Mutational analysis of a nanobody designed against the OTU domain of otulin

The starting design was a 121-residue nanobody (VHH), modelled against a largely helical surface on the OTU domain of human otulin, a deubiquitinase that cleaves linear ubiquitin chains.

Target sequence: TSIRRVRGDNYCALRATLFQAMSQAVGLPPWLQDPELMLLPEKLISKYNWIKQWKLGLKFDGKNEDLVDKIKESLTLLRKKWAGLAEMRTAEARQIACDELFTNEAEEYSLYEAVKFLMLNRAIELYNDKEKGKEVPFFSVLLFARDTSNDPGQLLRNHLNQVGHTGGLEQVEMFLLAYAVRHTIQVYRLSKYNTEEFITVYPTDPPKDWPVVTLIAEDDRHYNIPVRV

Starting nanobody sequence: QVQLVETGGGLVQPGGSLRLSCTASGFTDSFKGMHWVRQAPGKGLEWLSGIMGNSGQKFYADSVKGRFTISRDNAKNTLYLQMNSLQPDDTAVYFCAKSNFDLPFGGFDYWGQGTQVTVSS

Residues are numbered sequentially along each chain, without an antibody numbering scheme. The nanobody's framework residue W47 lay across target F138, V141, L142 and A145, and F59 in CDR2 covered target L142, A145 and R146. H35 in CDR1 and F105 and F108 in CDR3 gathered around target F138, while D102 in CDR3 rested against target F175. From the framework, Y60 formed a backbone-to-backbone hydrogen bond with target A145, and K65 hydrogen-bonded to target N150.

Every structure, and every gain, loss or lack of change described here, was estimated by computation and not measured. At each step, mutations were made in the best design so far, termed the template.

Step 1. K32R+F101Y was predicted to be neutral, and the template was retained. Neither original residue had a steady contact. R32 in CDR1 formed a salt bridge with target E197, and Y101 in CDR3 reached target T204. However, the nanobody shifted and its H35 and F108 left target F138, which may have offset the new interactions.

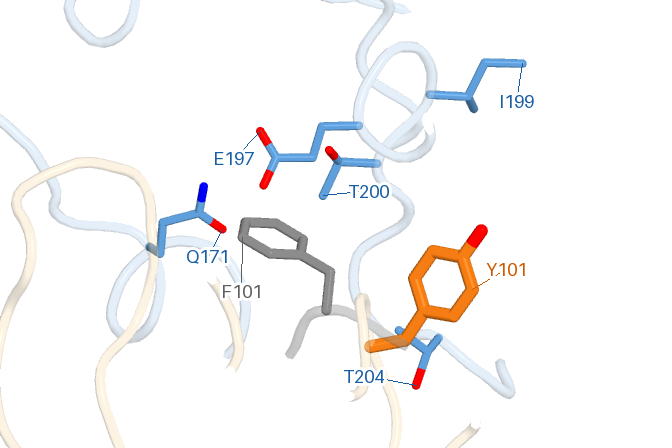
F101Y is shown with the old side chain in gray, the new one in orange and target residues, including Q171, E197 and T204, in blue. These views use one predicted model apiece and draw its polar contacts as dashes; a bond that most other predictions lack is treated as absent in the text.

Step 2. With M52F, predicted binding was greatly reduced. This CDR2 methionine had no persistent contact, and the mutant could not be placed reliably on the target. A rigid ring may not have fitted where a flexible chain did, although the contacts offered no explanation.

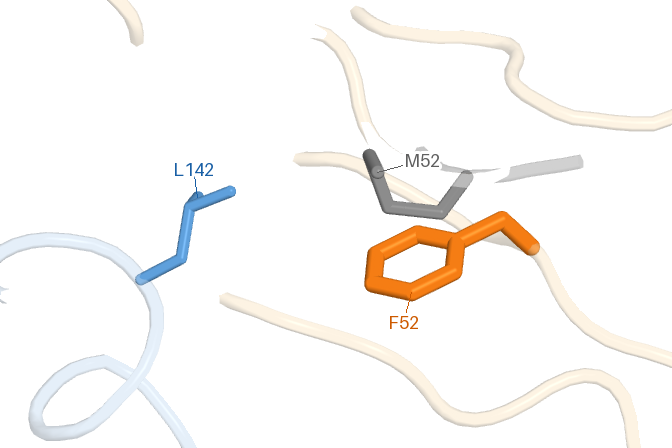
M52F is shown beside target L142.

Step 3. F59V+P104Q was predicted to be strongly deleterious. No dependable binding orientation emerged. The short, branched valine probably could not cover target L142, A145 and R146 as F59 had, but its effect could not be separated from that of replacing the CDR3 proline, which had no stable contact.

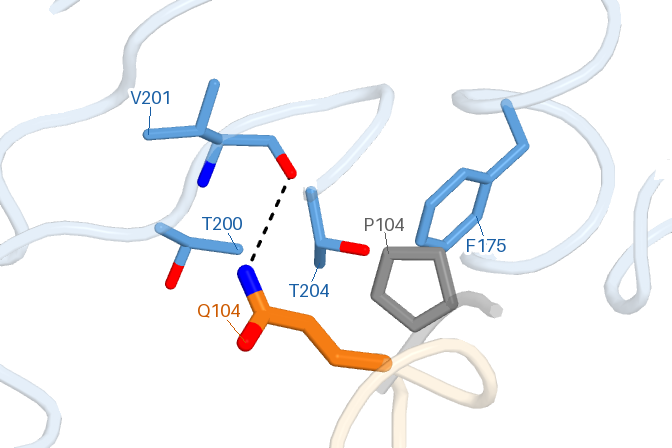
P104Q is shown near target F175, T200, V201 and T204, with the old binder superimposed on the new pose.

Step 4. Predicted binding was reduced by D29K+F101H. D29 in CDR1 had only grazed target E196, and F101 in CDR3 had no regular partner. Although lysine might have been expected to suit the nearby glutamate, the mutant's position was uncertain, and neither mutation could be singled out.

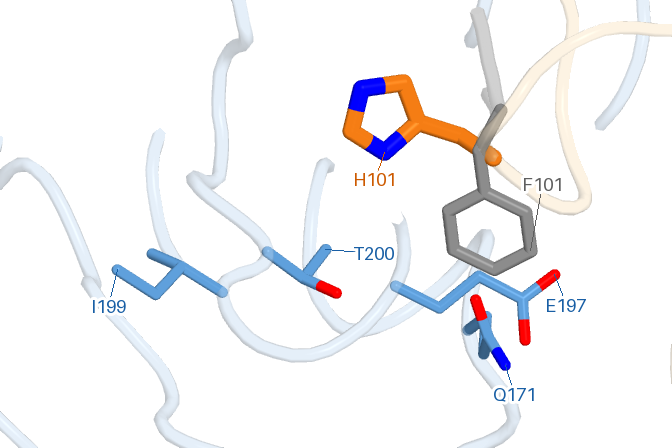
F101H is shown with target Q171, E197, I199 and T200.

Step 5. F59V+P104Y greatly reduced predicted binding. As in step 3, the complex could not be modelled with confidence. The shared loss of the F59 ring from the target helix was a plausible cause, but both variants had also lost the nanobody's P104.

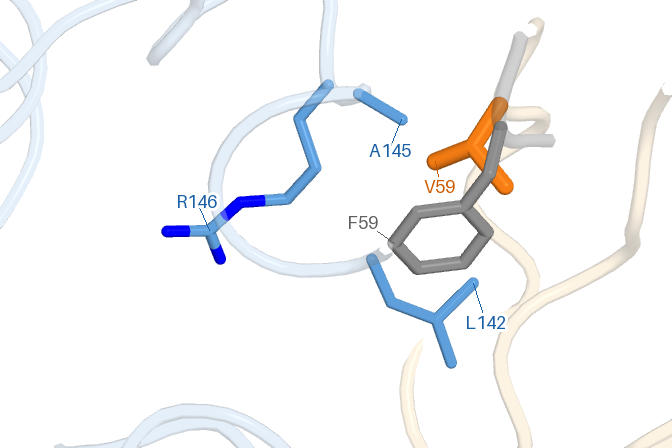
F59V is shown against target L142, A145 and R146.

Step 6. K32Y+H35Q, both in CDR1, left predicted binding essentially unchanged and was not kept. Y32 only brushed target E197, while Q35 gave up the histidine's contact with target F138. In the shifted pose, the nanobody's F108 also left F138, and its D29 gained a salt bridge with target K192 but approached the like-charged E197. These effects may have roughly cancelled.

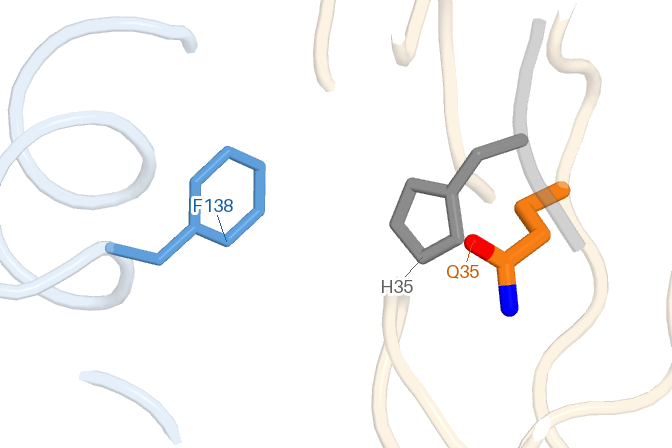
H35Q is shown beside target F138.

Step 7. G106M was predicted to be deleterious. The glycine had made no lasting contact, and the mutant had no reliable placement. Because glycine permits tight turns and takes little room, methionine may have disturbed the shape of CDR3.

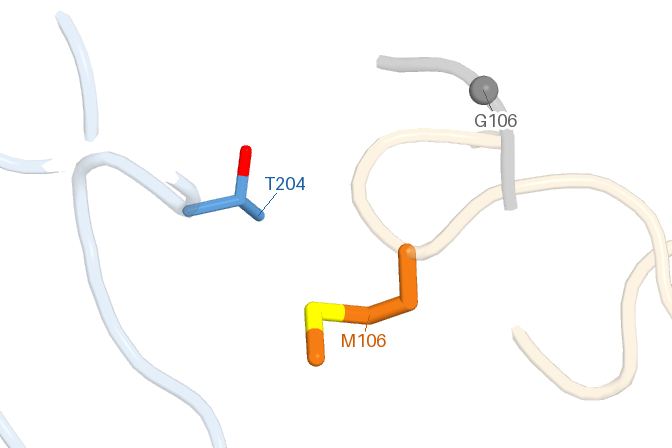
G106M is shown near target T204, with the old binder overlaid on the new pose.

Step 8. Predicted binding was about the same with P104L, so the starting design remained the template. Unlike the proline, leucine made a hydrophobic contact with target P137, and the nanobody's D29 engaged target T195 and E196 as the pose moved. Any benefit was perhaps spent in the withdrawal of its H35, F105 and F108 from target F138.

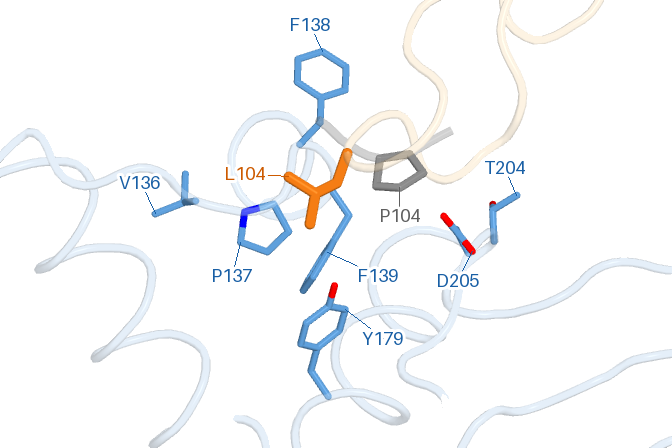
P104L is shown among target residues including P137, F138, F139 and T204.

Step 9. T28S+D102G slightly improved predicted binding and became the template. Position 28 in CDR1 had no steady contact before or after. G102 lost the aspartate's contact with target F175, while N54 in CDR2 gained a hydrogen bond to target D220. Removing a charge from beside an aromatic ring may have helped, although neither mutation was tested alone.

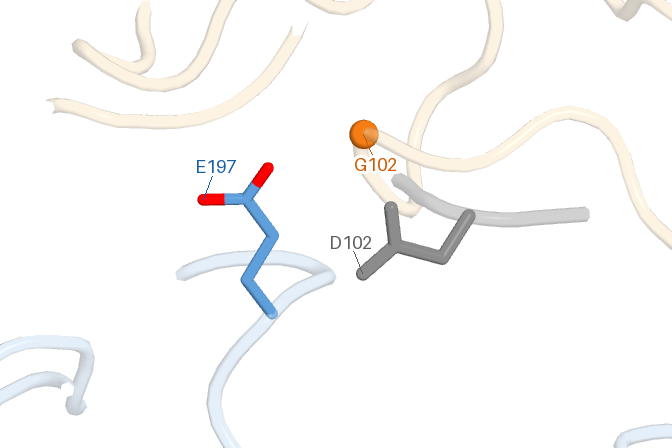
D102G is shown with target E197, the old binder being superimposed on the new pose.

Step 10. D29S+P104A was predicted to be neutral and was not carried forward. S29 kept the contact with target T195 while removing a negative charge near target E196, and A104, like the proline, merely skimmed target F138. The pose shifted, placing the nanobody's K32 near target K192 and its D109 near target E196, so one repulsion may have been traded for others.

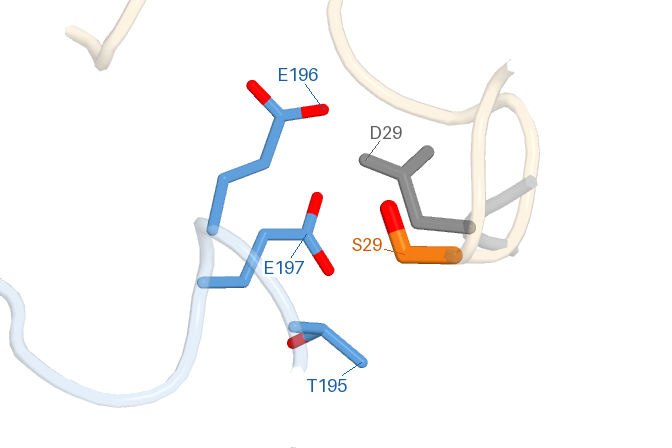
D29S is shown alongside target T195, E196 and E197.

Step 11. P104A alone also left predicted binding unchanged, and the template stood. In place of the proline's marginal contact with target F138, the alanine backbone hydrogen-bonded to target T204. The repositioned nanobody gained a salt bridge from D29 to target K192, but its K32 approached the same lysine. The proline thus appeared dispensable.

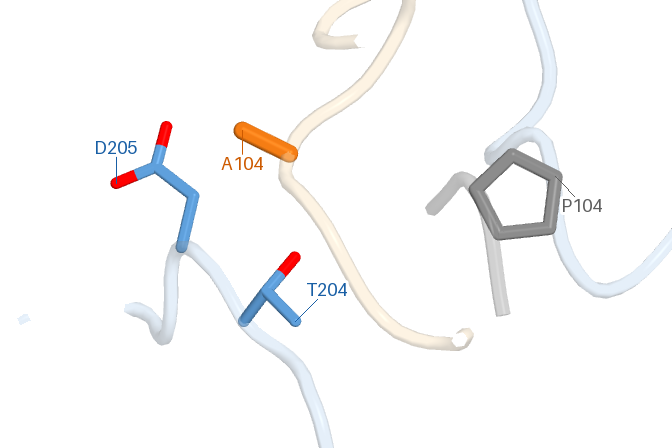
P104A is shown near target T204 and D205, with the old binder laid over the new pose.

Step 12. With G102D+P104T, predicted binding was reduced. The restored aspartate lay against target F139, F175 and P203 and hydrogen-bonded to T204, whereas the nanobody's T104 scarcely reached target F138. The pose shifted, and CDR2 lost its hydrogen bonds from N54 to target D220 and from Q57 to target E170. These losses, or the cost of shielding a carboxylate from water, may have outweighed the new contacts.

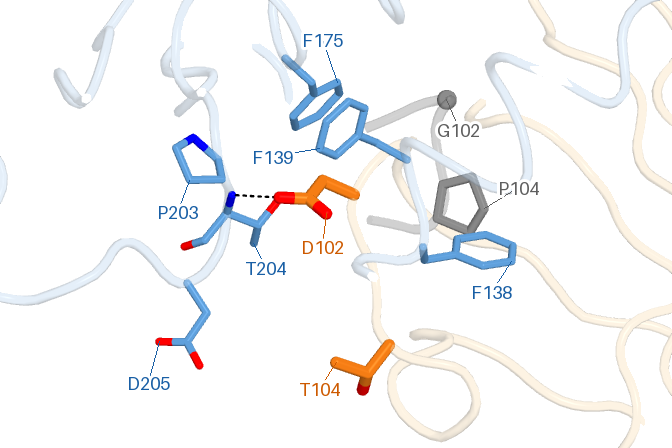
G102D+P104T is shown with target residues including F138, F139, F175 and T204, the old binder being overlaid on the new pose.

Step 13. Q57H+N100Y was predicted to be strongly deleterious. Q57 in CDR2 had rested on target R146 and hydrogen-bonded to E170, while N100 in CDR3 had no consistent contact. Histidine may have lacked the glutamine's reach, or tyrosine may have crowded the loop, but no trustworthy pose was available to distinguish these possibilities.

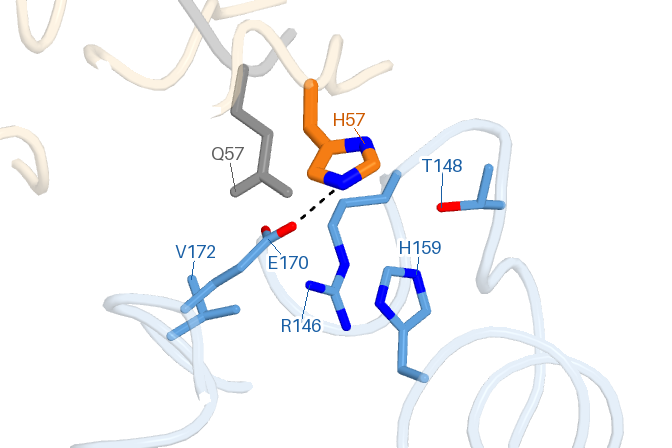
Q57H is shown among target residues including R146, E170 and V172.

Step 14. F59L reduced predicted binding. Leucine still touched target L142, A145 and R146 but no longer reached V172. The nanobody shifted, losing the hydrogen bonds from its N54, Q57 and Y60 to target D220, E170 and A145, respectively. This single mutation suggested that hydrophobicity alone was insufficient and that the larger, flat ring helped to seat CDR2, consistent with both F59V variants.

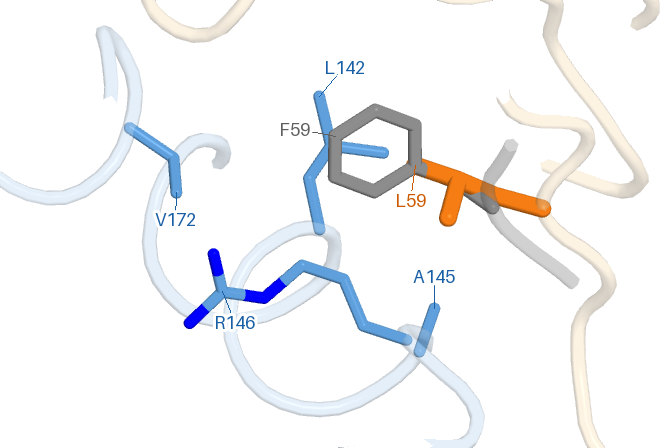
F59L is shown against target L142, A145, R146 and V172.

Step 15. G33I+P104A was predicted to be beneficial, and both mutations entered the template. Neither glycine nor isoleucine at position 33 in CDR1 made a steady contact, and A104 lay only at the margin of target F138 and T204. The nanobody's F31 gained contact with target D220, while its Q57 lost the hydrogen bond to target E170. Since P104A alone had been neutral on the same template, the gain pointed to I33, by itself or together with A104. The branched side chain may have acted indirectly by stiffening CDR1.

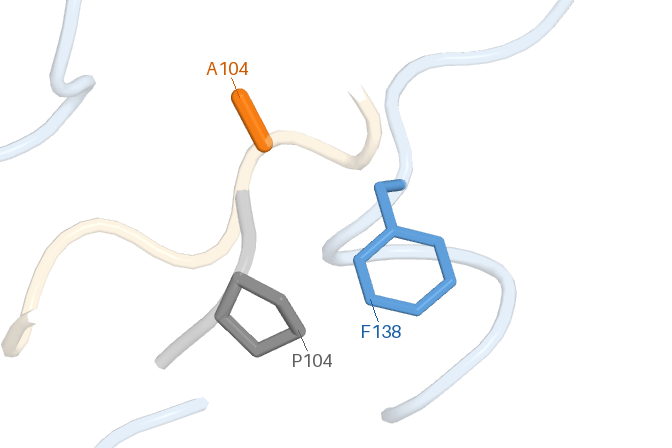
P104A is shown beside target F138, with the old binder superimposed on the new pose.

Step 16. Predicted binding was improved by L103M, which was carried forward. L103 in CDR3 had nestled against target F139, L142 and F175, with a backbone hydrogen bond to target T204, whereas methionine made only glancing contact with target F138 and T204. The contacts therefore did not explain the gain, although a more flexible side chain may have let neighbouring residues settle.

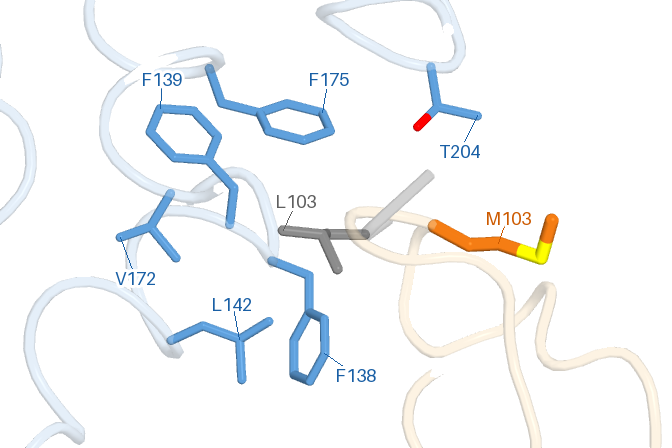
L103M is shown among target residues including F138, F139, L142, F175 and T204.

Step 17. F31S+G102D greatly reduced predicted binding. F31 in CDR1 had spanned target Q171, R189, E197 and D220, of which serine retained only E197. D102 pressed against target F175, P203 and T204, where glycine had hardly made contact. The nanobody also lost the K32 salt bridge to target E196, which its K98 took up, and the K65 hydrogen bond to target N150. Both the missing ring and the returning charge were plausible causes.

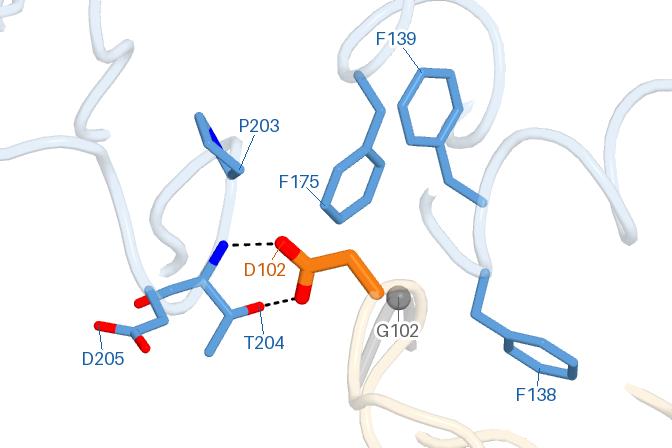
G102D is shown with target residues including F175, P203 and T204.

Step 18. H35Y+K58W was predicted to be strongly deleterious. H35 had lain against target F138, and K58 in CDR2 had been at the fringe of target A145 and R146. Larger aromatic side chains may have crowded the approach to the helix, but the mutant's orientation was unresolved and the cause remained uncertain.

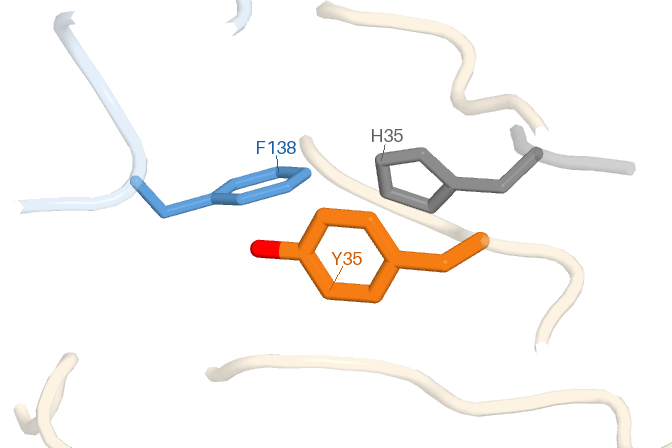
H35Y is shown beside target F138.

Step 19. With D29S, predicted binding was reduced. The backbone hydrogen bond from D29 to target K192 disappeared, and serine found no stable partner. Despite new contacts nearby, the nanobody's F31 lost its contact with target Q171 and its backbone hydrogen bond to target E197, and F101 in CDR3 left target L142. D29S had been tolerated alongside P104A in step 10, suggesting that the aspartate's value depended on the surrounding loop.

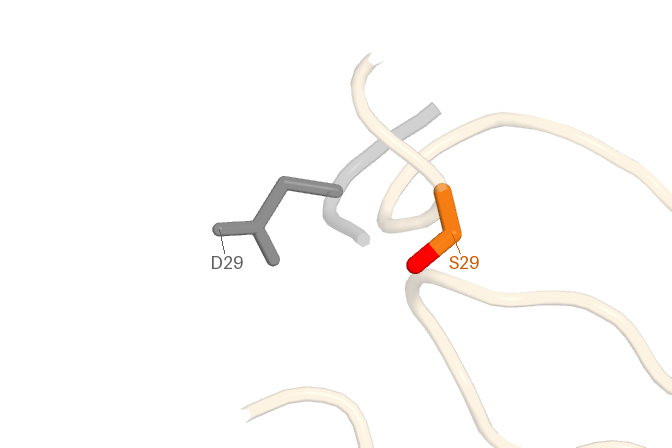
D29S is shown with the old binder overlaid on the new pose and no target residue close enough to be drawn.

The best design was that of step 16, carrying T28S+G33I+D102G+L103M+P104A. Its predicted binding was greatly improved over the start, and its interface was modelled with confidence.

Final nanobody sequence: QVQLVETGGGLVQPGGSLRLSCTASGFSDSFKIMHWVRQAPGKGLEWLSGIMGNSGQKFYADSVKGRFTISRDNAKNTLYLQMNSLQPDDTAVYFCAKSNFGMAFGGFDYWGQGTQVTVSS

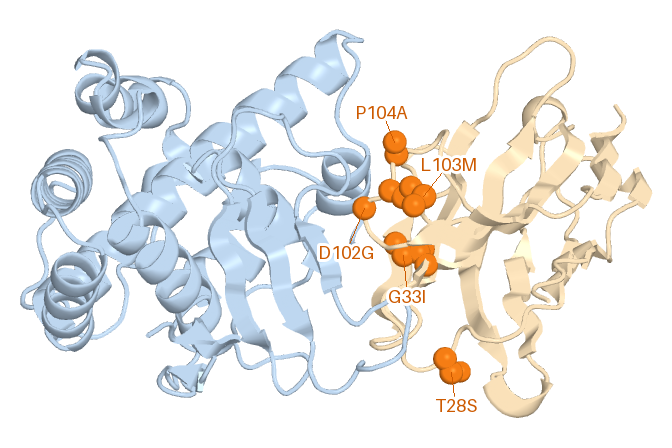
The whole final complex is shown with the target in pale blue, the binder in pale orange and the side chains that differ from the start as orange spheres.

Overall, the predictions favored aromatic coverage of the target's exposed helical surface. The nanobody's W47 and F59 covered the target stretch from F138 to R146, its H35 and F108 met target F138, and its F101 spanned target L142, Q171, V172 and F175. F31 supplied a further ring against target Q171, R189, E197 and D220, while the flexible M52 and Q57 lay against target Q171 and R146, respectively. Polar interactions surrounded this core: a salt bridge from K32 to target E196, hydrogen bonds from N54 and K65 to target D220 and N150, and backbone hydrogen bonds from D29 and Y60 to target K192 and A145. Several of these positions were never mutated, so their roles rested on the model alone.

Within the nanobody's loops, the predictions favored isoleucine at 33, glycine at 102 and methionine at 103, although these made little direct contact, and they tolerated alanine at 104. They disfavored a smaller aliphatic residue at 59, phenylalanine at 52, methionine at 106 and, in the final template, serine at 29. Paired mutations argued more tentatively against aspartate at 102, loss of the ring at 31 and added bulk at 35 and 58. Additional contacts were not in themselves a sign of improved predicted binding, particularly when the nanobody shifted and gave up existing ones.